The binder covers a patch of β-strands and adjoining loops, including the C-terminal tail, on a tRNA-modifying YgfZ-like β-barrel domain-containing protein from Enterobacterales. The sequence shown may be a single domain of that protein. All structures and effects on binding are computed, with variants judged by their modelled interface and not by experiment.

Target: MVARAKFRGANKRALWTLSGTASRVPEAGEDTELKMGDNWRRTGTVLAAVQLDDGSLMVQVVMNNDMEPDSVFRVRDDAGSLSIKPLPYSLEED

Starting binder: SRLERILRRLERLARRRGLDVRFEPDGDDVIITVNGFRFRRPLDGKLTEESYAAMTSPPSSADLSIPRRRAEMLEQRLIADAFYRKLIRLLREQ

Predicted complex (target, then binder):
Amino acid sequence: MVARAKFRGANKRALWTLSGTASRVPEAGEDTELKMGDNWRRTGTVLAAVQLDDGSLMVQVVMNNDMEPDSVFRVRDDAGSLSIKPLPYSLEED
Amino acid sequence: SRLERILRRLERLARRRGLDVRFEPDGDDVIITVNGFRFRRPLDGKLTEESYAAMTSPPSSADLSIPRRRAEMLEQRLIADAFYRKLIRLLREQ
């Protein structure tokens, strides 16, 4: 699993880092949404965010551990978009 | 102990990936240190969405008002979360 190890048991949530654009830096507790065709579904909760020098946004969220790597997200109702920042390593053992 | 064997196994995995990750058991918790950033996590695996929001990490000397330093902390927190979830998965196997 490149992005995330699957978690067994009742807790199916994980921490994800998203990157991209938004009209503002979201606050902790704000919703993020997953693009579902032409619609958006609330899917995650912002834990922290930071805007970098180049204007790009990094948002750390708690959401389900089974997100597709090419999923598109946004800060709720925002015009920008966010994508999953992949981990540069695998935690699968040899 | 079994806990210590699993922690050593995870430290070896981190080293094979070029990551500086260490684990220190502390009572009912484990302290996960990623590149000098310390994160305290419960060994029973009981993280809720509220617990994620309450998780804090930096050494007191880090100036997280600087966006680049904050982004670094968020990256280390993501690594710590990935290893923490693998630790809990391994503790629950058997």
């Amino acid at each position: 699993m490149v992005a995330r190890a699957k978690f067994r048991g009742a807790n199916k949530r994980a921490l994800w880092t998203l990157s991209g654009t938004a009209s503002r830096v979201p606050e902790a507790g704000e919703d993020t949404e997953l693009k579902m065709g032409d619609n958006w579904r609330r899917t995650g909760t912002v834990l922290a965010a930071v805007q970098l020098d180049d204007g790009s946004l990094m948002v750390q969220v708690v959401m389900n551990n089974d997100m597709e790597p090419d999923s598109v997200f946004r800060v709720r109702d925002d015009a920008g978009s966010l994508s999953i920042k992949p981990l540069p390593y695998s935690l699968e053992e040899d | 102990s079994r806990l210590e064997r699993i922690l050593r196994r995870l430290e070896r995995l981190a080293r094979r990936r070029g990551l500086d990750v260490r684990f220190e058991p502390d009572g009912d918790d484990v302290i996960i240190t990623v590149n000098g950033f310390r994160f305290r996590r419960p060994l029973d695996g009981k993280l809720t969405e509220e617990s994620y929001a309450a998780m804090t990490s930096p050494p007191s000397s880090a100036d997280l008002s600087i966006p680049r330093r904050r982004a670094e902390m968020l990256e280390q927190r993501l690594i710590a979360d990935a290893f923490y979830r693998k630790l809990i998965r391994l503790l629950r196997e058997q």

The binder's first helix lies by the target's tail, the second meets the strands, and the long third helix spans both. Each variant is built from and compared with the parent, the best design up to that point.

Swapping binder Arg17 to Thr leaves the modelled interface essentially unchanged. From the first helix, arginine rests against target Tyr89 and hydrogen-bonds to the backbone of Ser90 and Glu92. The shorter threonine only grazes Tyr89 and Ser90, so those bonds appear dispensable.

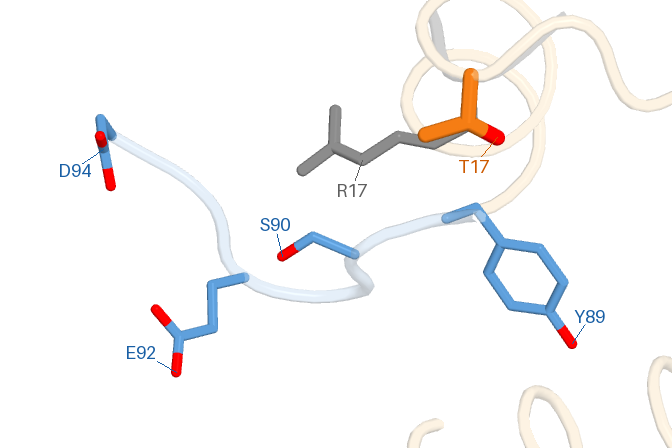
Arg17 to Thr near target Tyr89, Ser90 and Glu92, with the old side chain gray, the new one orange and target residues blue. These views use one predicted model apiece and draw its polar contacts as dashes; some don't hold up in repeat predictions, and the text doesn't count them.

With Pro67 to Met and Arg77 to Val, both in the third helix, the modelled interface deteriorates sharply. In the parent, Pro67 sits against target Val50, while Arg77 lies on Leu15 and hydrogen-bonds to Gln60. The variant has no reliably predicted binding arrangement. Losing proline's rigidity or arginine's reach and polar tip could be responsible, but the effects cannot be separated.

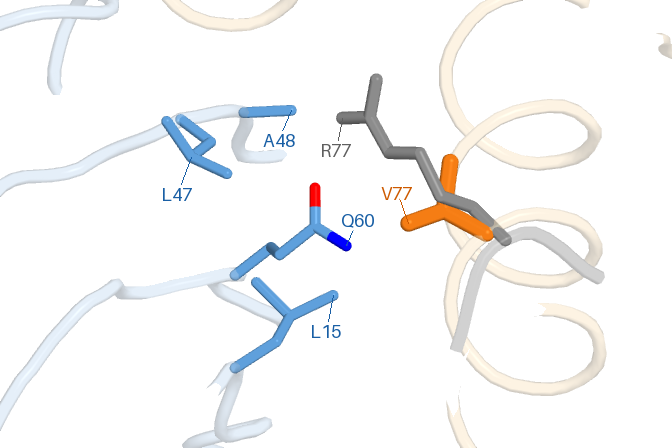
Arg77 to Val, with target Leu15, Leu47, Ala48 and Gln60.

Tyr52 to Phe, in the second helix, improves the modelled interface. The ring keeps its contacts with target Leu15 and Val62 and now also meets Arg13 and Ala14. Removing the hydroxyl probably lets it settle more comfortably on this largely nonpolar patch. The variant becomes the parent.

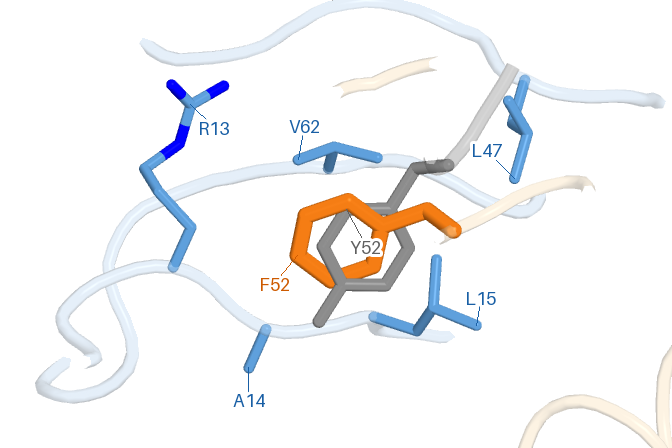
Tyr52 to Phe, with target Arg13, Ala14, Leu15 and Val62.

The modelled interface deteriorates when Lys86, in the third helix, changes to Asn. Lysine lies along target Leu91 and Glu93 and donates a hydrogen bond to the Leu91 backbone, whereas asparagine scarcely reaches Leu91. The contact changes alone do not establish the cause, and Lys86 stays.

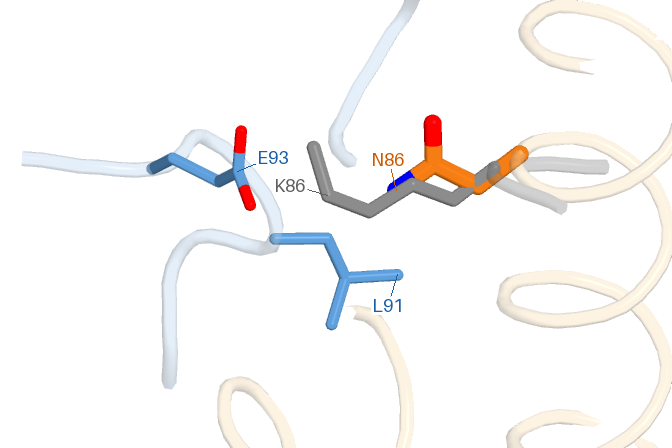
Lys86 to Asn, with target Leu91 and Glu93.

Leu78 to Gln, midway along the third helix, brings an improvement in the modelled interface. Leucine makes nonpolar contacts with target Leu15, Trp16 and Leu87. Glutamine stays against Trp16, adds Thr17, and hydrogen-bonds to the backbone of Leu15 and Thr17 as well as the Thr17 side chain. Binder Ala71 also meets target Met58. The amide likely satisfies polar groups on the strand that leucine cannot, and Gln78 is carried forward.

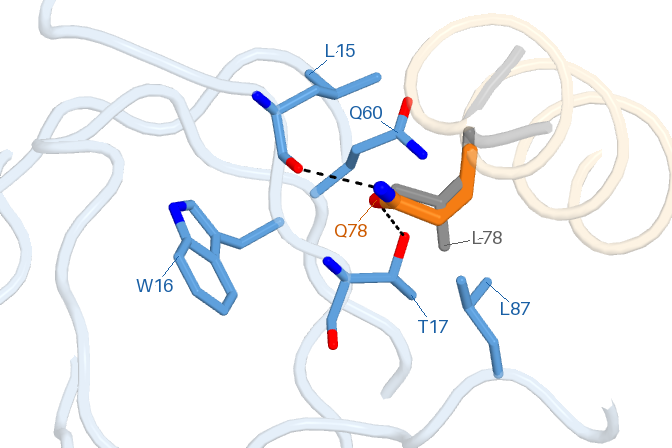
Leu78 to Gln, with target Leu15, Trp16, Thr17 and Leu87.

Pairing Arg89 to Val with Arg92 to Ile makes no appreciable difference to the modelled interface. At this end of the third helix, Val89 meets target Phe7 where arginine had no stable partner, and Ile92 takes over the contact with Ala10. Binder Arg85 also hydrogen-bonds to the target's Arg13 backbone. These contacts bring no net benefit, and neither swap is kept.

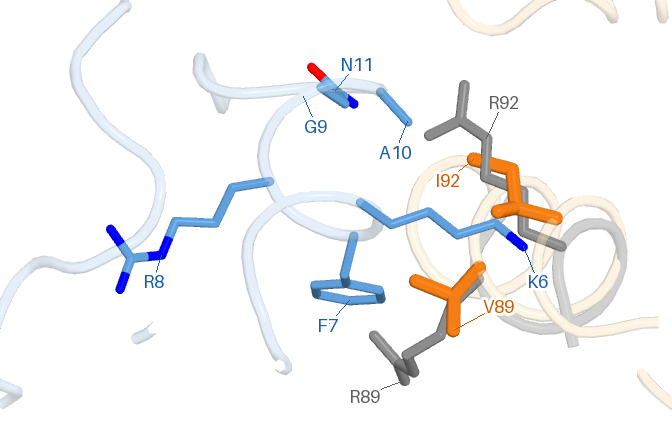
Arg89 to Val and Arg92 to Ile, with target Phe7, Ala10 and their neighbours.

The modelled interface holds steady under Arg17 to Lys together with Lys86 to Gln. Of arginine's contacts, Lys17 retains only the bond to the target's Ser90 backbone. Gln86 just brushes Leu91, and binder Arg9 no longer rests on target Glu93. Since glutamine gives up the same contacts as asparagine did, their loss does not by itself explain the earlier deterioration.

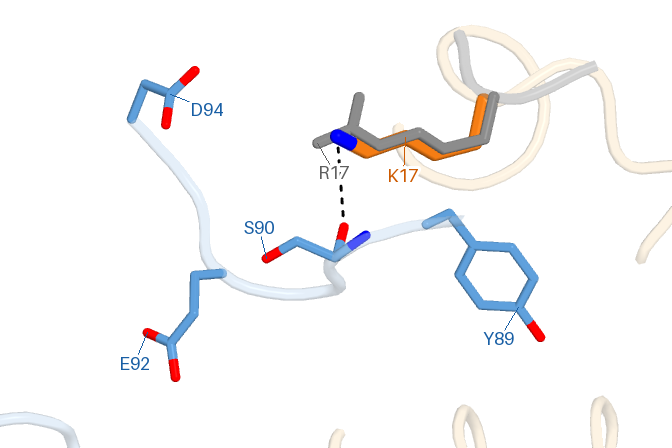
Arg17 to Lys, with target Tyr89, Ser90 and Glu92.

Lys86 to Tyr alone also leaves the modelled interface about level. Tyrosine makes only glancing contact with target Leu91 and lacks lysine's backbone bond and Glu93 contact. That bond is evidently not essential in this parent, and why asparagine fared worse remains unclear.

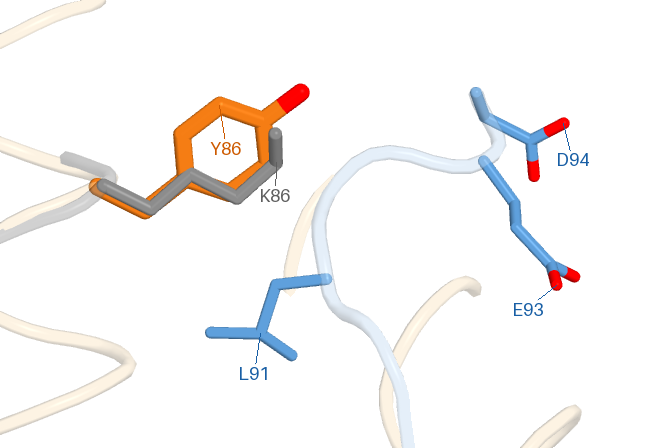
Lys86 to Tyr, with target Leu91, Glu93 and Asp94.

Combining Leu13 to Ala with Glu75 to Tyr makes the modelled interface deteriorate. In the first helix, alanine gives up leucine's contacts with target Leu91 and Glu93 and only skims Asp94. In the third, tyrosine leans on target Lys85 but forfeits glutamate's salt bridge to it and the contact with Met58. Binder Arg9 loses its salt bridge to Glu93 and Arg17 its bond to Glu92, although Gln78 gains contact with Leu15. Reduced nonpolar cover and lost charge pairing are both plausible causes, and neither swap can be singled out.

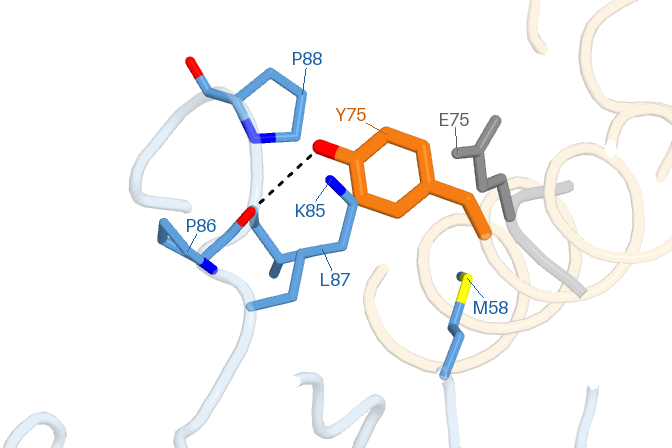
Glu75 to Tyr, with target Met58, Lys85 and Leu87.

Ile79 to Val has little effect on the modelled interface. Both branched side chains reach target Tyr89 from the third helix, suggesting that isoleucine's extra carbon is not needed.

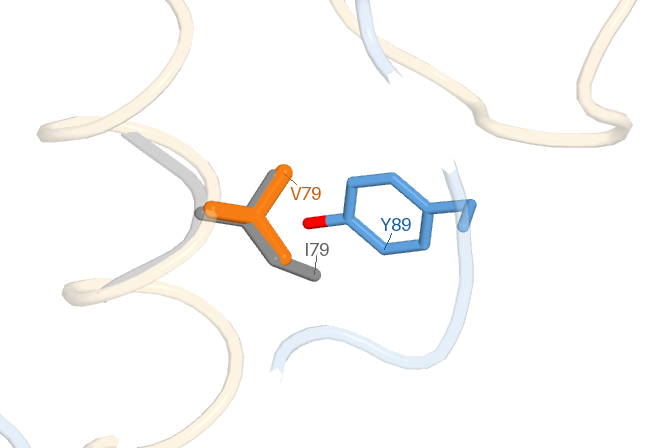
Ile79 to Val, with target Tyr89.

After Glu49 to Pro, in the second helix, the modelled interface is much the same. Glutamate bonds to target Arg13 and Thr45 in the starting design but has no persistent partner in the current parent. Proline only grazes Leu47, so little appears to be lost or gained.

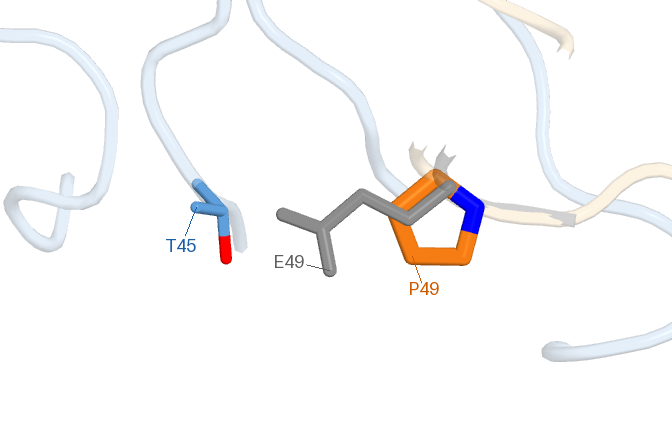
Glu49 to Pro, with target Thr45.

Phe52 to Trp with Phe83 to Leu neither improves nor degrades the modelled interface noticeably. Tryptophan covers target Arg13, Ala14, Leu15 and Val62 just as phenylalanine does, and Leu83, in the third helix, maintains contact with Leu91. Binder Lys86 lets go of Leu91. Both sites seem to accept another hydrophobic side chain, at least in this combination.

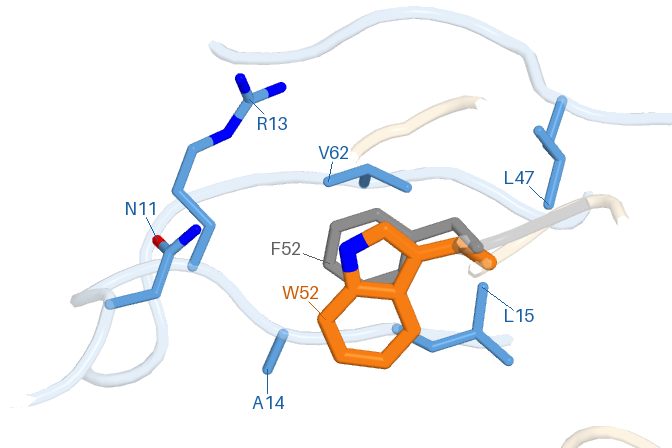
Phe52 to Trp, with target Arg13, Ala14, Leu15 and Val62.

Enlarging Leu13 to Trp leaves the modelled interface comparable to the parent's. Tryptophan keeps target Leu91 but not Glu93, while binder Arg9 loses its salt bridge and Arg17 its bond to Ser90. In exchange, Lys86 bonds to the target's Glu93 backbone and binder Arg89 pairs with Asp94. The tail apparently accommodates alternative sets of polar partners.

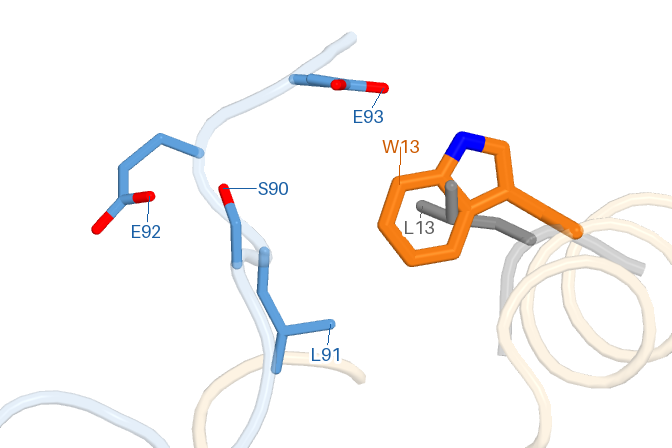
Leu13 to Trp, with target Ser90, Leu91, Glu92 and Glu93.

Arg17 to Tyr produces no clear shift in the modelled interface. The ring preserves the contact with target Tyr89 and the Ser90 backbone bond, but the Glu92 bond goes, and binder Arg9 and Leu13 no longer lie against Glu93. As with threonine and lysine, the position appears permissive.

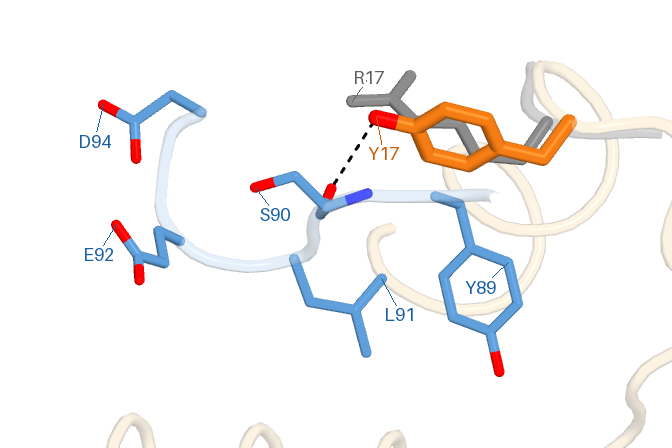
Arg17 to Tyr, with target Tyr89, Ser90 and Glu92.

The modelled interface is similarly indifferent to Arg85 to Thr in the third helix. Contact moves from target Ala14 to Arg8, and binder Gln78 picks up Leu15. This looks like an even trade, and the parent is retained.

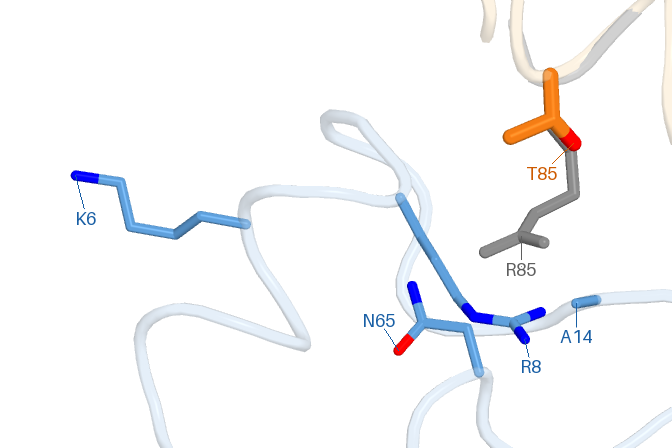
Arg85 to Thr, with target Arg8 and Ala14.

With Glu49 to Gln and Ile88 to Leu, the modelled interface improves. Where glutamate had no lasting contact, Gln49 lies against target Thr45, Leu47 and Val62 and hydrogen-bonds to the Val46 backbone. Position 88, in the third helix, makes no consistent target contact with either side chain. Binder Phe52 also gains target Leu47, and Arg92 gains Phe7. A neutral amide plausibly suits this partly nonpolar surface better than a carboxylate, but neither swap is tested alone. Both are kept.

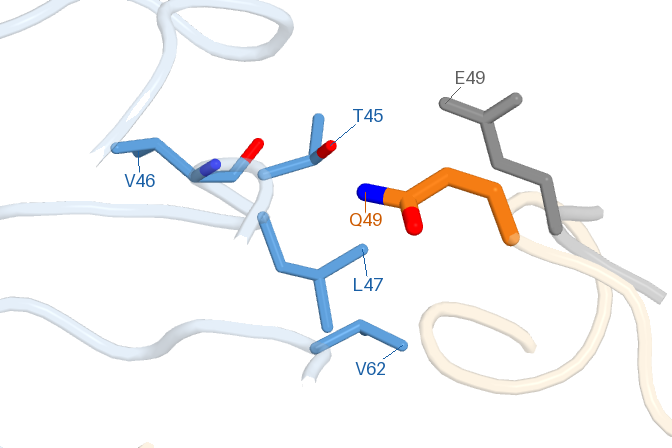
Glu49 to Gln, with target Thr45, Val46, Leu47 and Val62.

This variant is the best overall, combining Tyr52 to Phe, Leu78 to Gln, Glu49 to Gln and Ile88 to Leu. Its modelled interface is confidently predicted and greatly improved over the start.

Final binder: SRLERILRRLERLARRRGLDVRFEPDGDDVIITVNGFRFRRPLDGKLTQESFAAMTSPPSSADLSIPRRRAEMLEQRQIADAFYRKLLRLLREQ

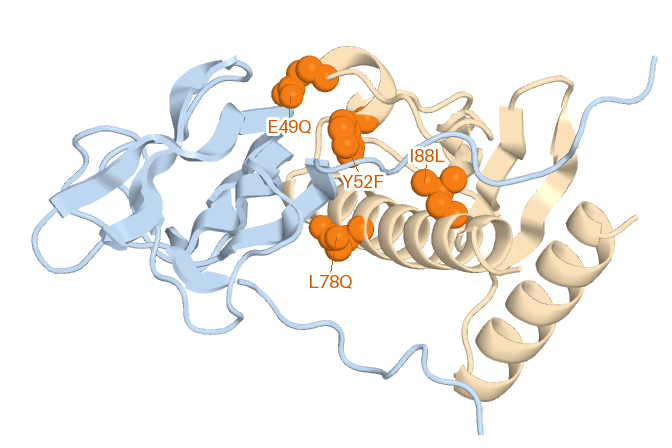
The final complex, with the target pale blue, the binder pale orange and side chains that differ from the start as orange spheres.

The predictions favor a binder that covers the target's nonpolar strand surface while hydrogen-bonding to its backbone. That means an aromatic ring without a hydroxyl at binder position 52, over target Leu15 and Val62, and glutamine at 78, facing Leu15 and Thr17. Glutamine at 49, beside Val46, is also favored, though only as part of a pair of swaps. Binder Arg70, Leu74 and Asp81 add strand contacts but are untested. Along the target's tail, hydrophobic side chains at binder positions 13, 79 and 83 cover Tyr89 and Leu91, with some latitude in size, while positions 17, 85, 89 and 92 tolerate varied chemistry. The predictions argue against asparagine at 86, against Ala13 combined with Tyr75, and most strongly against Met67 combined with Val77, which makes Pro67, Glu75 and Arg77 prudent to retain.